The target is the surface-adhesin protein E-like domain-containing protein of Saezia sanguinis.

Target sequence: MKKLALSMGLAALVLSACSTTGQPQGPDWQAYHNEGGFDFYVDKNSVKPVEGQTNWRSAMIAVQGGSITYEGQAAGSLAINITVDCAQQSGRSDRYAFYEAPLAQGKLLGEQAGYNEFKKAEIPADVAMLNVICK

Starting nanobody, numbered sequentially: EVQLVESGGGLVQTGDSLRLSCAASGSIPADAPFAWFRQAPGKQRELVARVLPGTAALYADFAKVRFTISRDTAKQTVYLQMSSLRPEDTAVYYCAVDQGSYYYWGQGTQVTVSS

Predicted starting complex, target first:
């Protein structure tokens, strides 16, 4: 079946002819912490100031490893939209998204609102997160 | 003010099961994240399991087969069902709830697993 080999060949056309002219602005995942079999990543391209809030930043992180379940299904990763207050050393989870594969790849299994209350960083994973986002 | 009271710890033998309970007083949103942590002597407090709003759960590697976190929102109570206990599970187990500006922590319950 030519389409099985050549449907990715449309991607090959992109790879061969346009790869240097068009670059995706995909995530730049960088590891910042591990604990209990979990690996924590920040998307460096997602780290941005929050308009109107001098000390706030937003970012996306991904958590993988350990065991992550969503509605009884195993997830390969959990992506979290985070807002932090770098002056108060606090953060909040704005959105959770559960993905089939590591690093927020594959099928989106589902998403839910985060717990939108700022919490001071007390545990190692939260401290590490603030250090990487607020540097 | 929220207060957390852990119970259900004790001295058990390798292979036994225990169910820890964490009862919260005060008003807690039904979707507040809860977690169990443990701290062995001379070690840092480490995550055991966390439940997020809804039914999502995270388990550390050492817990993912043998432990189950659950909650009863009507009773404001979180549970840790522990099975196949081993001596390395010996620790003080702490319940935590994520509400407001900081975690609310219980005083902990001791679990001791003998050979």

All structures and binding effects described here come from computational prediction, not laboratory measurement.

The first mutant carries Tyr103→Arg in the binder's CDR3. The tyrosine hydrogen-bonds to target Lys119 and Asp126 and lies against Lys119, Glu122 and Ile123. For this substitution, predicted binding is higher. The arginine keeps contact with Lys119 and forms a salt bridge with Asp126, which probably outweighs the cost of placing a positive charge near the lysine. This mutant becomes the template for further substitutions.

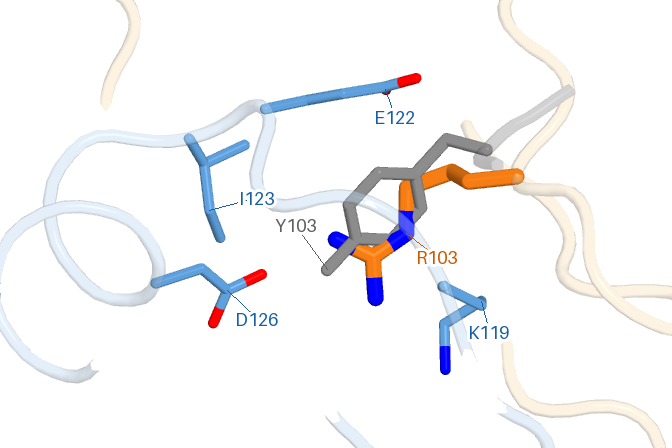
Tyr103→Arg, with the old side chain in gray, the new in orange, and target Lys119, Glu122, Ile123 and Asp126 in blue. Dashes in these pictures mark polar contacts in a single prediction; a bond that most other predictions lack is treated as absent in the text.

Gly100→Asn alters a CDR3 residue that makes a backbone hydrogen bond to target Tyr115. Modelled binding drops sharply. The backbone now bonds to target Glu117, and binder Leu47 loses a hydrogen bond to target Glu35. Glycine may permit a loop shape that a side chain disturbs.

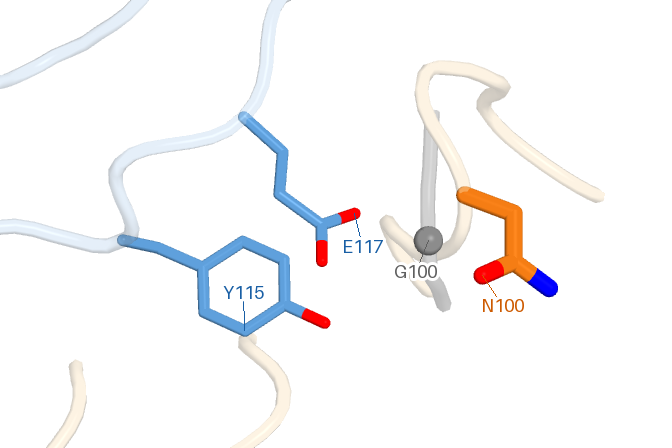
Gly100→Asn, with target Tyr115 and Glu117.

Tyr102→Asp replaces a CDR3 side chain that only grazes target Lys119. The computed effect on binding is neutral, and the template is kept. Aspartate makes equally little contact, apparently too little to profit from the lysine's opposite charge.

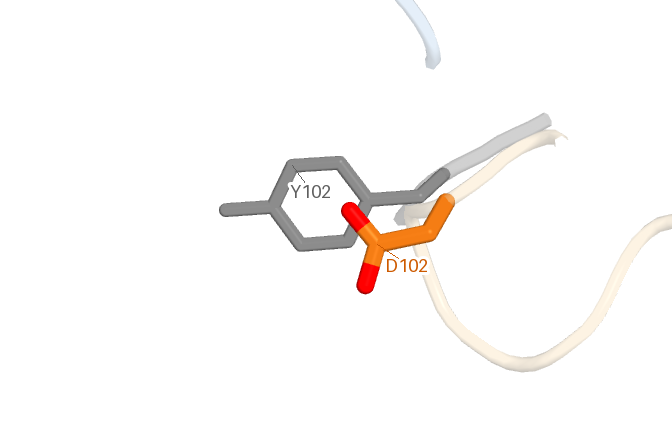
Tyr102→Asp, with no target residue near enough to show.

Arg103→Phe exchanges the CDR3 arginine, which touches target Lys119 and pairs with Asp126, for an aromatic ring. In predicted binding, the advantage goes to the template. Phenylalanine rests against target Lys119, Glu122 and Ile123, but the salt bridge to Asp126 disappears, as does one between binder Asp98 and target Lys119. Added packing seems a poor exchange for these charge pairs.

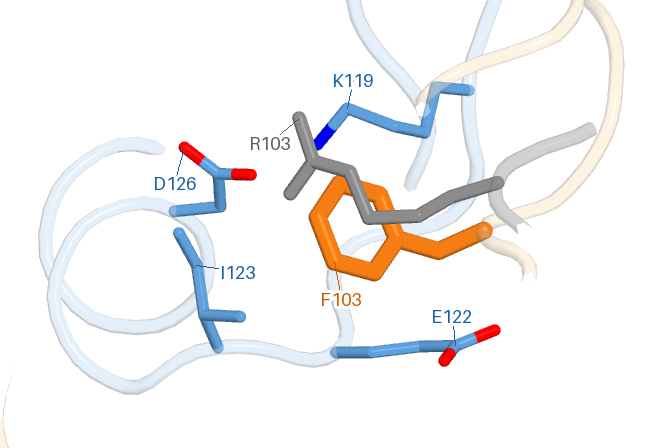
Arg103→Phe, with target Lys119, Glu122, Ile123 and Asp126.

Tyr59→Asn changes a CDR2 residue whose backbone hydrogen-bonds to that of target Ser67. This mutant is expected to bind far more loosely. The bond survives, and binder Asp98 gains one to target Tyr115, so the contacts do not explain the loss.

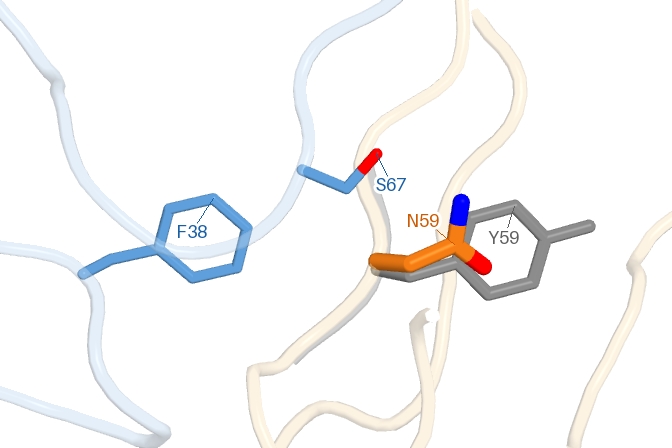
Tyr59→Asn, with target Phe38 and Ser67.

Tyr59→Asp puts a negative charge at the same position opposite target Ser67. Predicted binding is much lower. The backbone bond again persists, and binder Thr55 gains one with target Glu71, but binder Asp98 loses its salt bridge to target Lys119. Since neutral asparagine is also costly, the missing ring may matter more than the added charge.

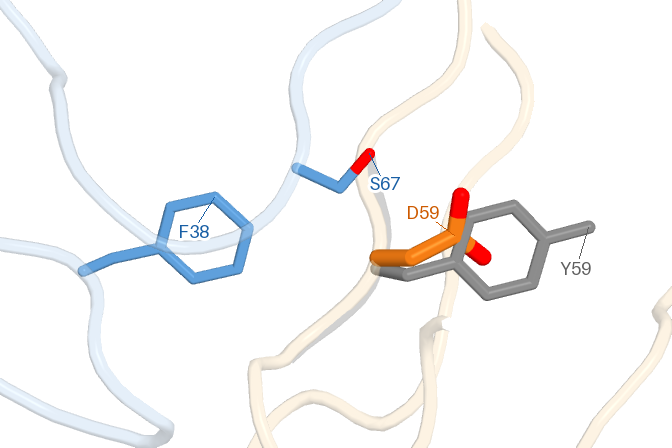
Tyr59→Asp, with target Phe38 and Ser67.

Leu52→Val shortens a CDR2 side chain that sits against target Tyr96 and Phe98. Given this substitution, computed binding falls steeply. Valine reaches Tyr96 but not Phe98, although binder Leu58 gains contact with target Ile68. This aromatic patch appears to need reach as well as hydrophobicity.

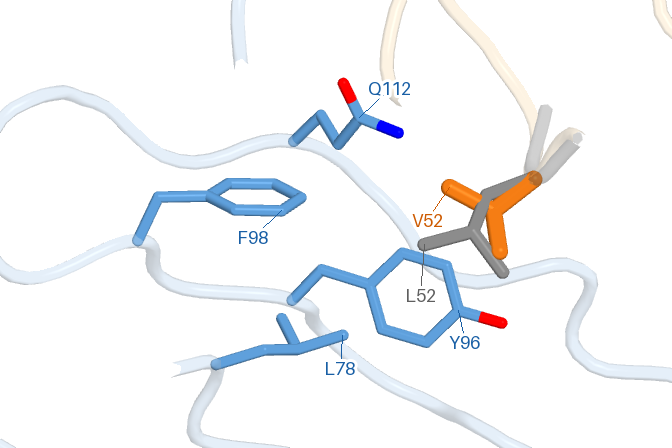
Leu52→Val, with target Leu78, Tyr96, Phe98 and Gln112.

Leu58→Ser places a small polar group where a CDR2 leucine nestles against target Phe38 and Leu78. The predicted effect on binding is strongly unfavorable. The mutant cannot be placed reliably on the target, so its contacts are unknown. The leucine probably serves as a hydrophobic anchor.

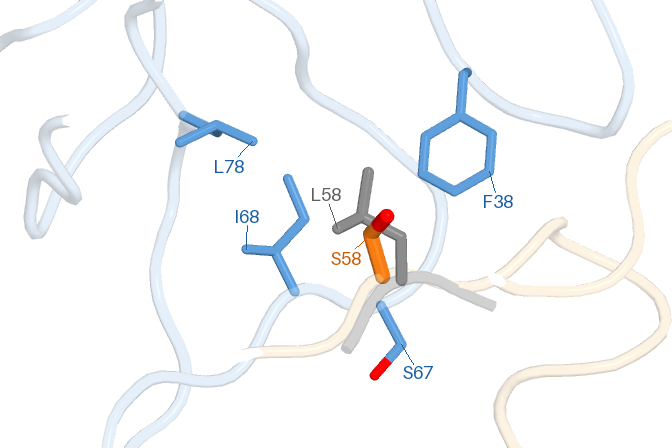
Leu58→Ser, with target Phe38, Ser67, Ile68 and Leu78.

Tyr102→Leu returns to the CDR3 tyrosine that brushes target Lys119. Mutant and template tie in modelled binding, and tyrosine stays. Leucine, too, scarcely meets the lysine. With aromatic, acidic and aliphatic residues faring alike, this side chain seems to contribute little.

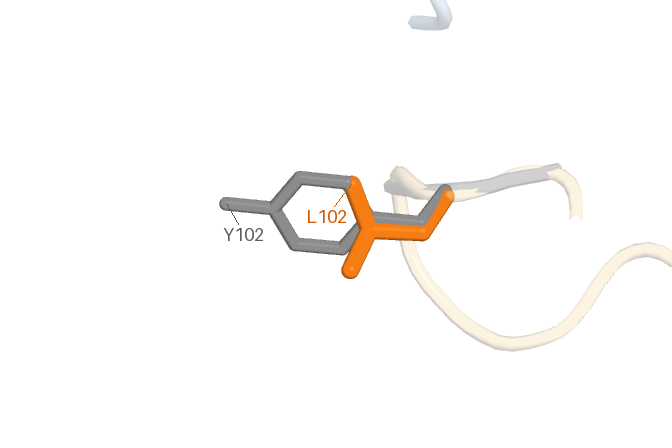
Tyr102→Leu, with no target residue near enough to show.

Gln99→Trp enlarges a CDR3 residue whose backbone hydrogen-bonds to target Tyr115. The mutant is predicted to bind more loosely. Tryptophan leans on Tyr115, but the hydrogen bond is gone, suggesting that its bulk moves the backbone out of position.

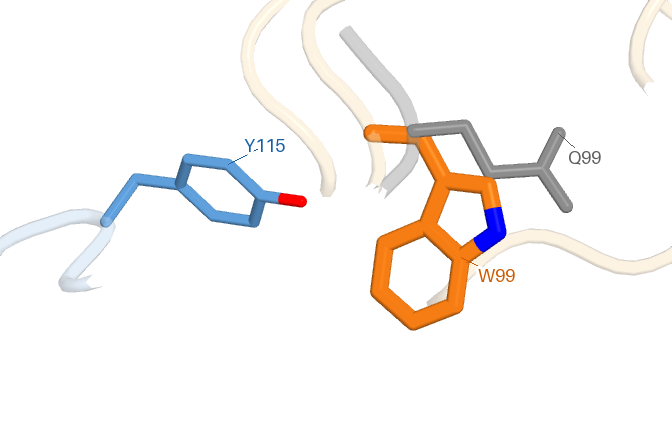
Gln99→Trp, with target Tyr115.

Tyr59→Trp introduces a larger ring at the CDR2 position paired with the backbone of target Ser67. Computed binding is steady, and the template is unchanged. Tryptophan keeps the bond and adds packing against Ser67 without evident benefit. Its ring can apparently stand in for tyrosine's.

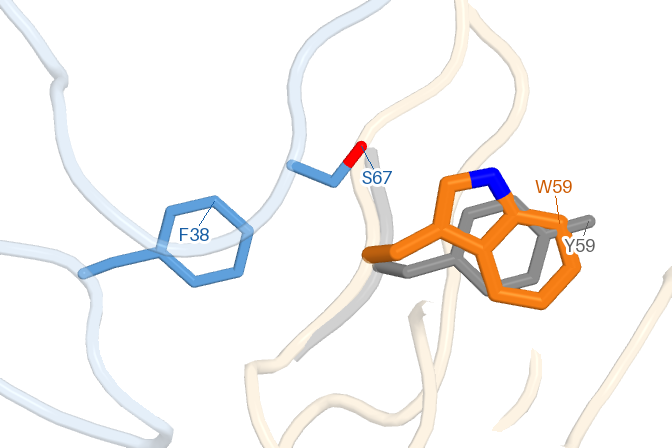
Tyr59→Trp, with target Phe38 and Ser67.

Arg103→His removes the CDR3 arginine that lies along target Lys119 and bridges to Asp126. Predicted binding drops. Histidine still touches Lys119 but makes no salt bridge, and gains elsewhere, such as binder Ala32 meeting target Tyr115, do not compensate. Shorter and mostly uncharged, histidine is probably a poor partner for the aspartate.

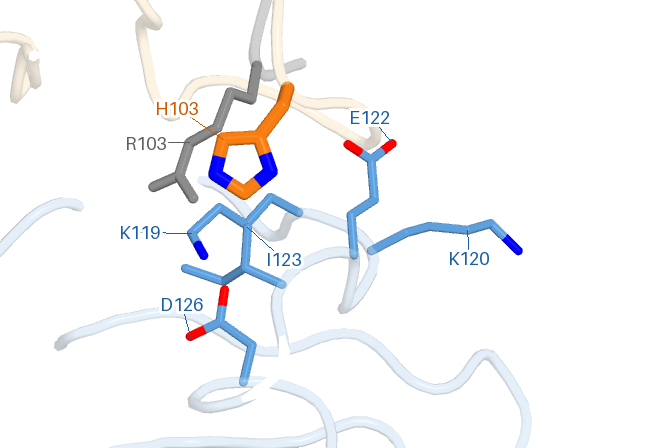
Arg103→His, with target Lys119, Lys120, Glu122, Ile123 and Asp126.

Tyr59→His sets a smaller, polar ring at the CDR2 position bonded to target Ser67. The modelled effect on binding is neutral, so tyrosine is retained. The backbone bond holds, as in every mutant here. Only the aromatic residues preserve predicted binding, perhaps by supporting the local fold, although the contacts do not establish this.

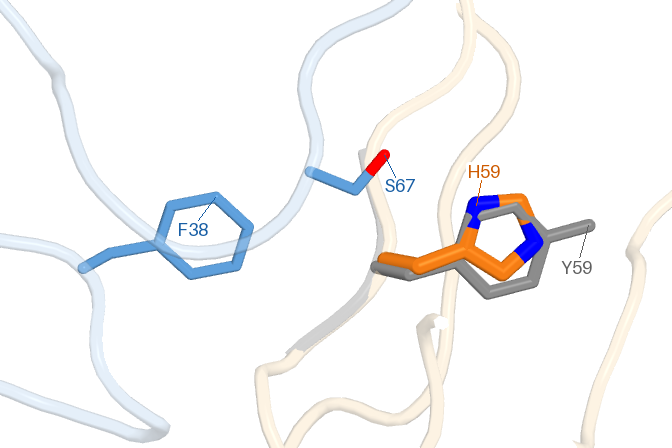
Tyr59→His, with target Phe38 and Ser67.

Ser101→Gly strips the side chain from a CDR3 residue in faint contact with target Glu117, Phe118 and Lys119. The template has a large advantage in predicted binding. Glycine gains a backbone bond with target Lys120, but binder Arg103 loses its salt bridge, and binder Leu47 and Gly100 lose their bonds to target Glu35 and Tyr115, respectively. Extra flexibility may let the loop settle differently.

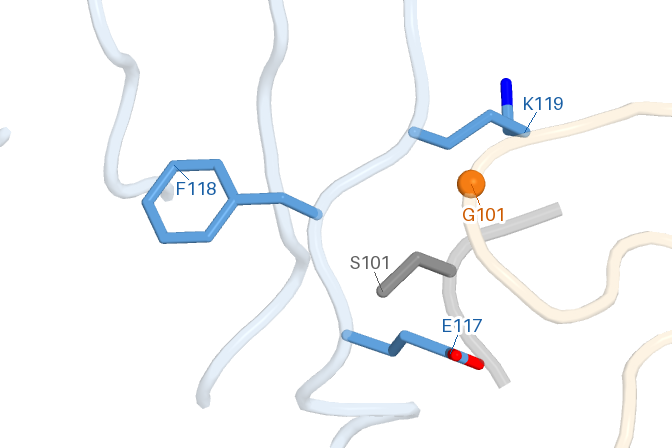
Ser101→Gly, with target Glu117, Phe118 and Lys119.

Leu52→Ala leaves only a methyl group where the CDR2 leucine meets target Tyr96 and Phe98. This mutant is expected to bind much more loosely. Alanine makes no consistent contact with the target. As with valine, the likely cause is a side chain too short to cover the patch.

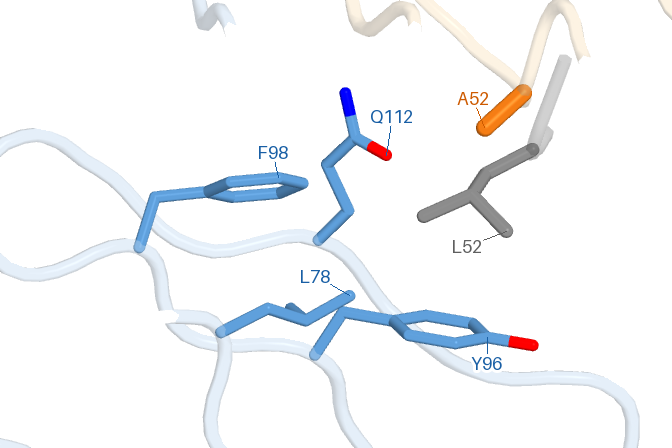
Leu52→Ala, with target Leu78, Tyr96, Phe98 and Gln112.

Pro53→Arg replaces a CDR2 proline that touches target Tyr96 and makes a backbone hydrogen bond to Gln112. Predicted binding is higher. Arginine gives up Tyr96 but keeps the Gln112 bond, adds a backbone bond to target Tyr115, and stretches along Gln112, Ala113 and Tyr115. It also hydrogen-bonds to the backbone of target Ala113 and Gly114, while binder Asp31 gains a bond to Tyr115. A long side chain tipped with donors likely suits this stretch of accessible backbone. The mutant, still carrying Arg103, becomes the template.

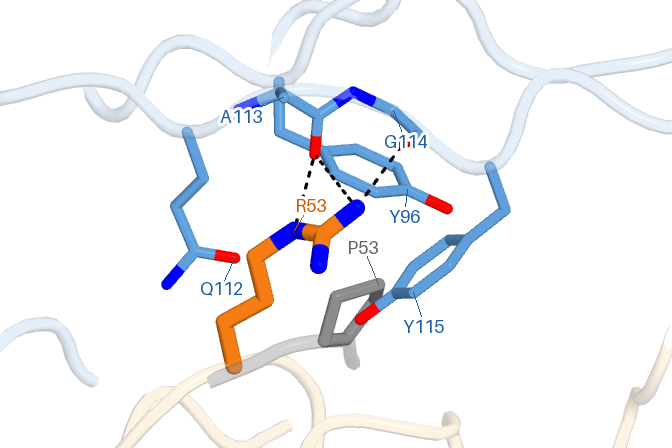
Pro53→Arg, with target Tyr96, Gln112, Ala113, Gly114 and Tyr115.

Ala57→Thr modifies a CDR2 residue that hydrogen-bonds through its backbone to target Thr69. Computed binding stays level, and alanine is kept. The backbone-to-backbone bond remains, another bond to Thr69 is lost, and binder Leu52 gains contact with target Tyr115. The main chain appears to do the work here.

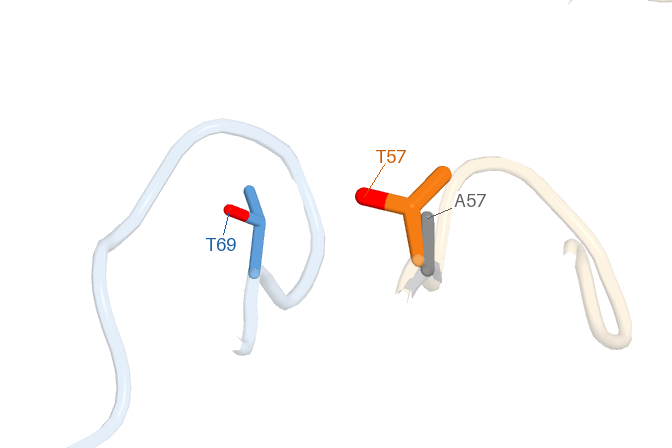
Ala57→Thr, with target Thr69.

The best design is Tyr103→Arg + Pro53→Arg, which has a confidently modelled interface and is predicted to bind far better than the starting nanobody.

Final sequence: EVQLVESGGGLVQTGDSLRLSCAASGSIPADAPFAWFRQAPGKQRELVARVLRGTAALYADFAKVRFTISRDTAKQTVYLQMSSLRPEDTAVYYCAVDQGSYRYWGQGTQVTVSS

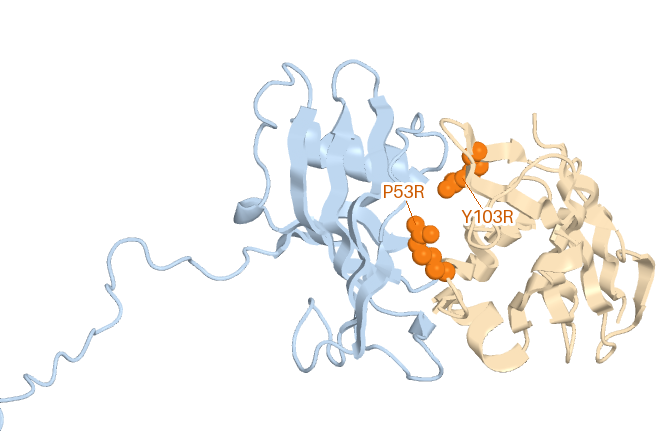
The final complex, with the target in pale blue, the binder in pale orange, and binder Arg53 and Arg103 as orange spheres.

Against this target, the predictions favor a binder with hydrophobic anchors in CDR2 and two well-placed arginines. Binder Leu58 covers target Phe38, Ile68 and Leu78, and binder Leu52 reaches the aromatic patch around target Tyr96. Arginine at binder position 53 supplies hydrogen bonds along target Gln112 to Tyr115, while arginine at 103 pairs with target Asp126, alongside the salt bridge from binder Asp98 to target Lys119. Binder positions 57 and 59 pair with the target's backbone, and 59 also calls for an aromatic ring, whether tyrosine, tryptophan or histidine.

The predictions disfavor shortening either leucine, placing asparagine or aspartate at 59, or giving up the positive charge at 103. They also favor keeping Gln99, Gly100 and Ser101, which probably set the shape of CDR3. Binder position 102 tolerates quite different side chains, and 57 accepts threonine, but neither offers a predicted gain among the substitutions tried.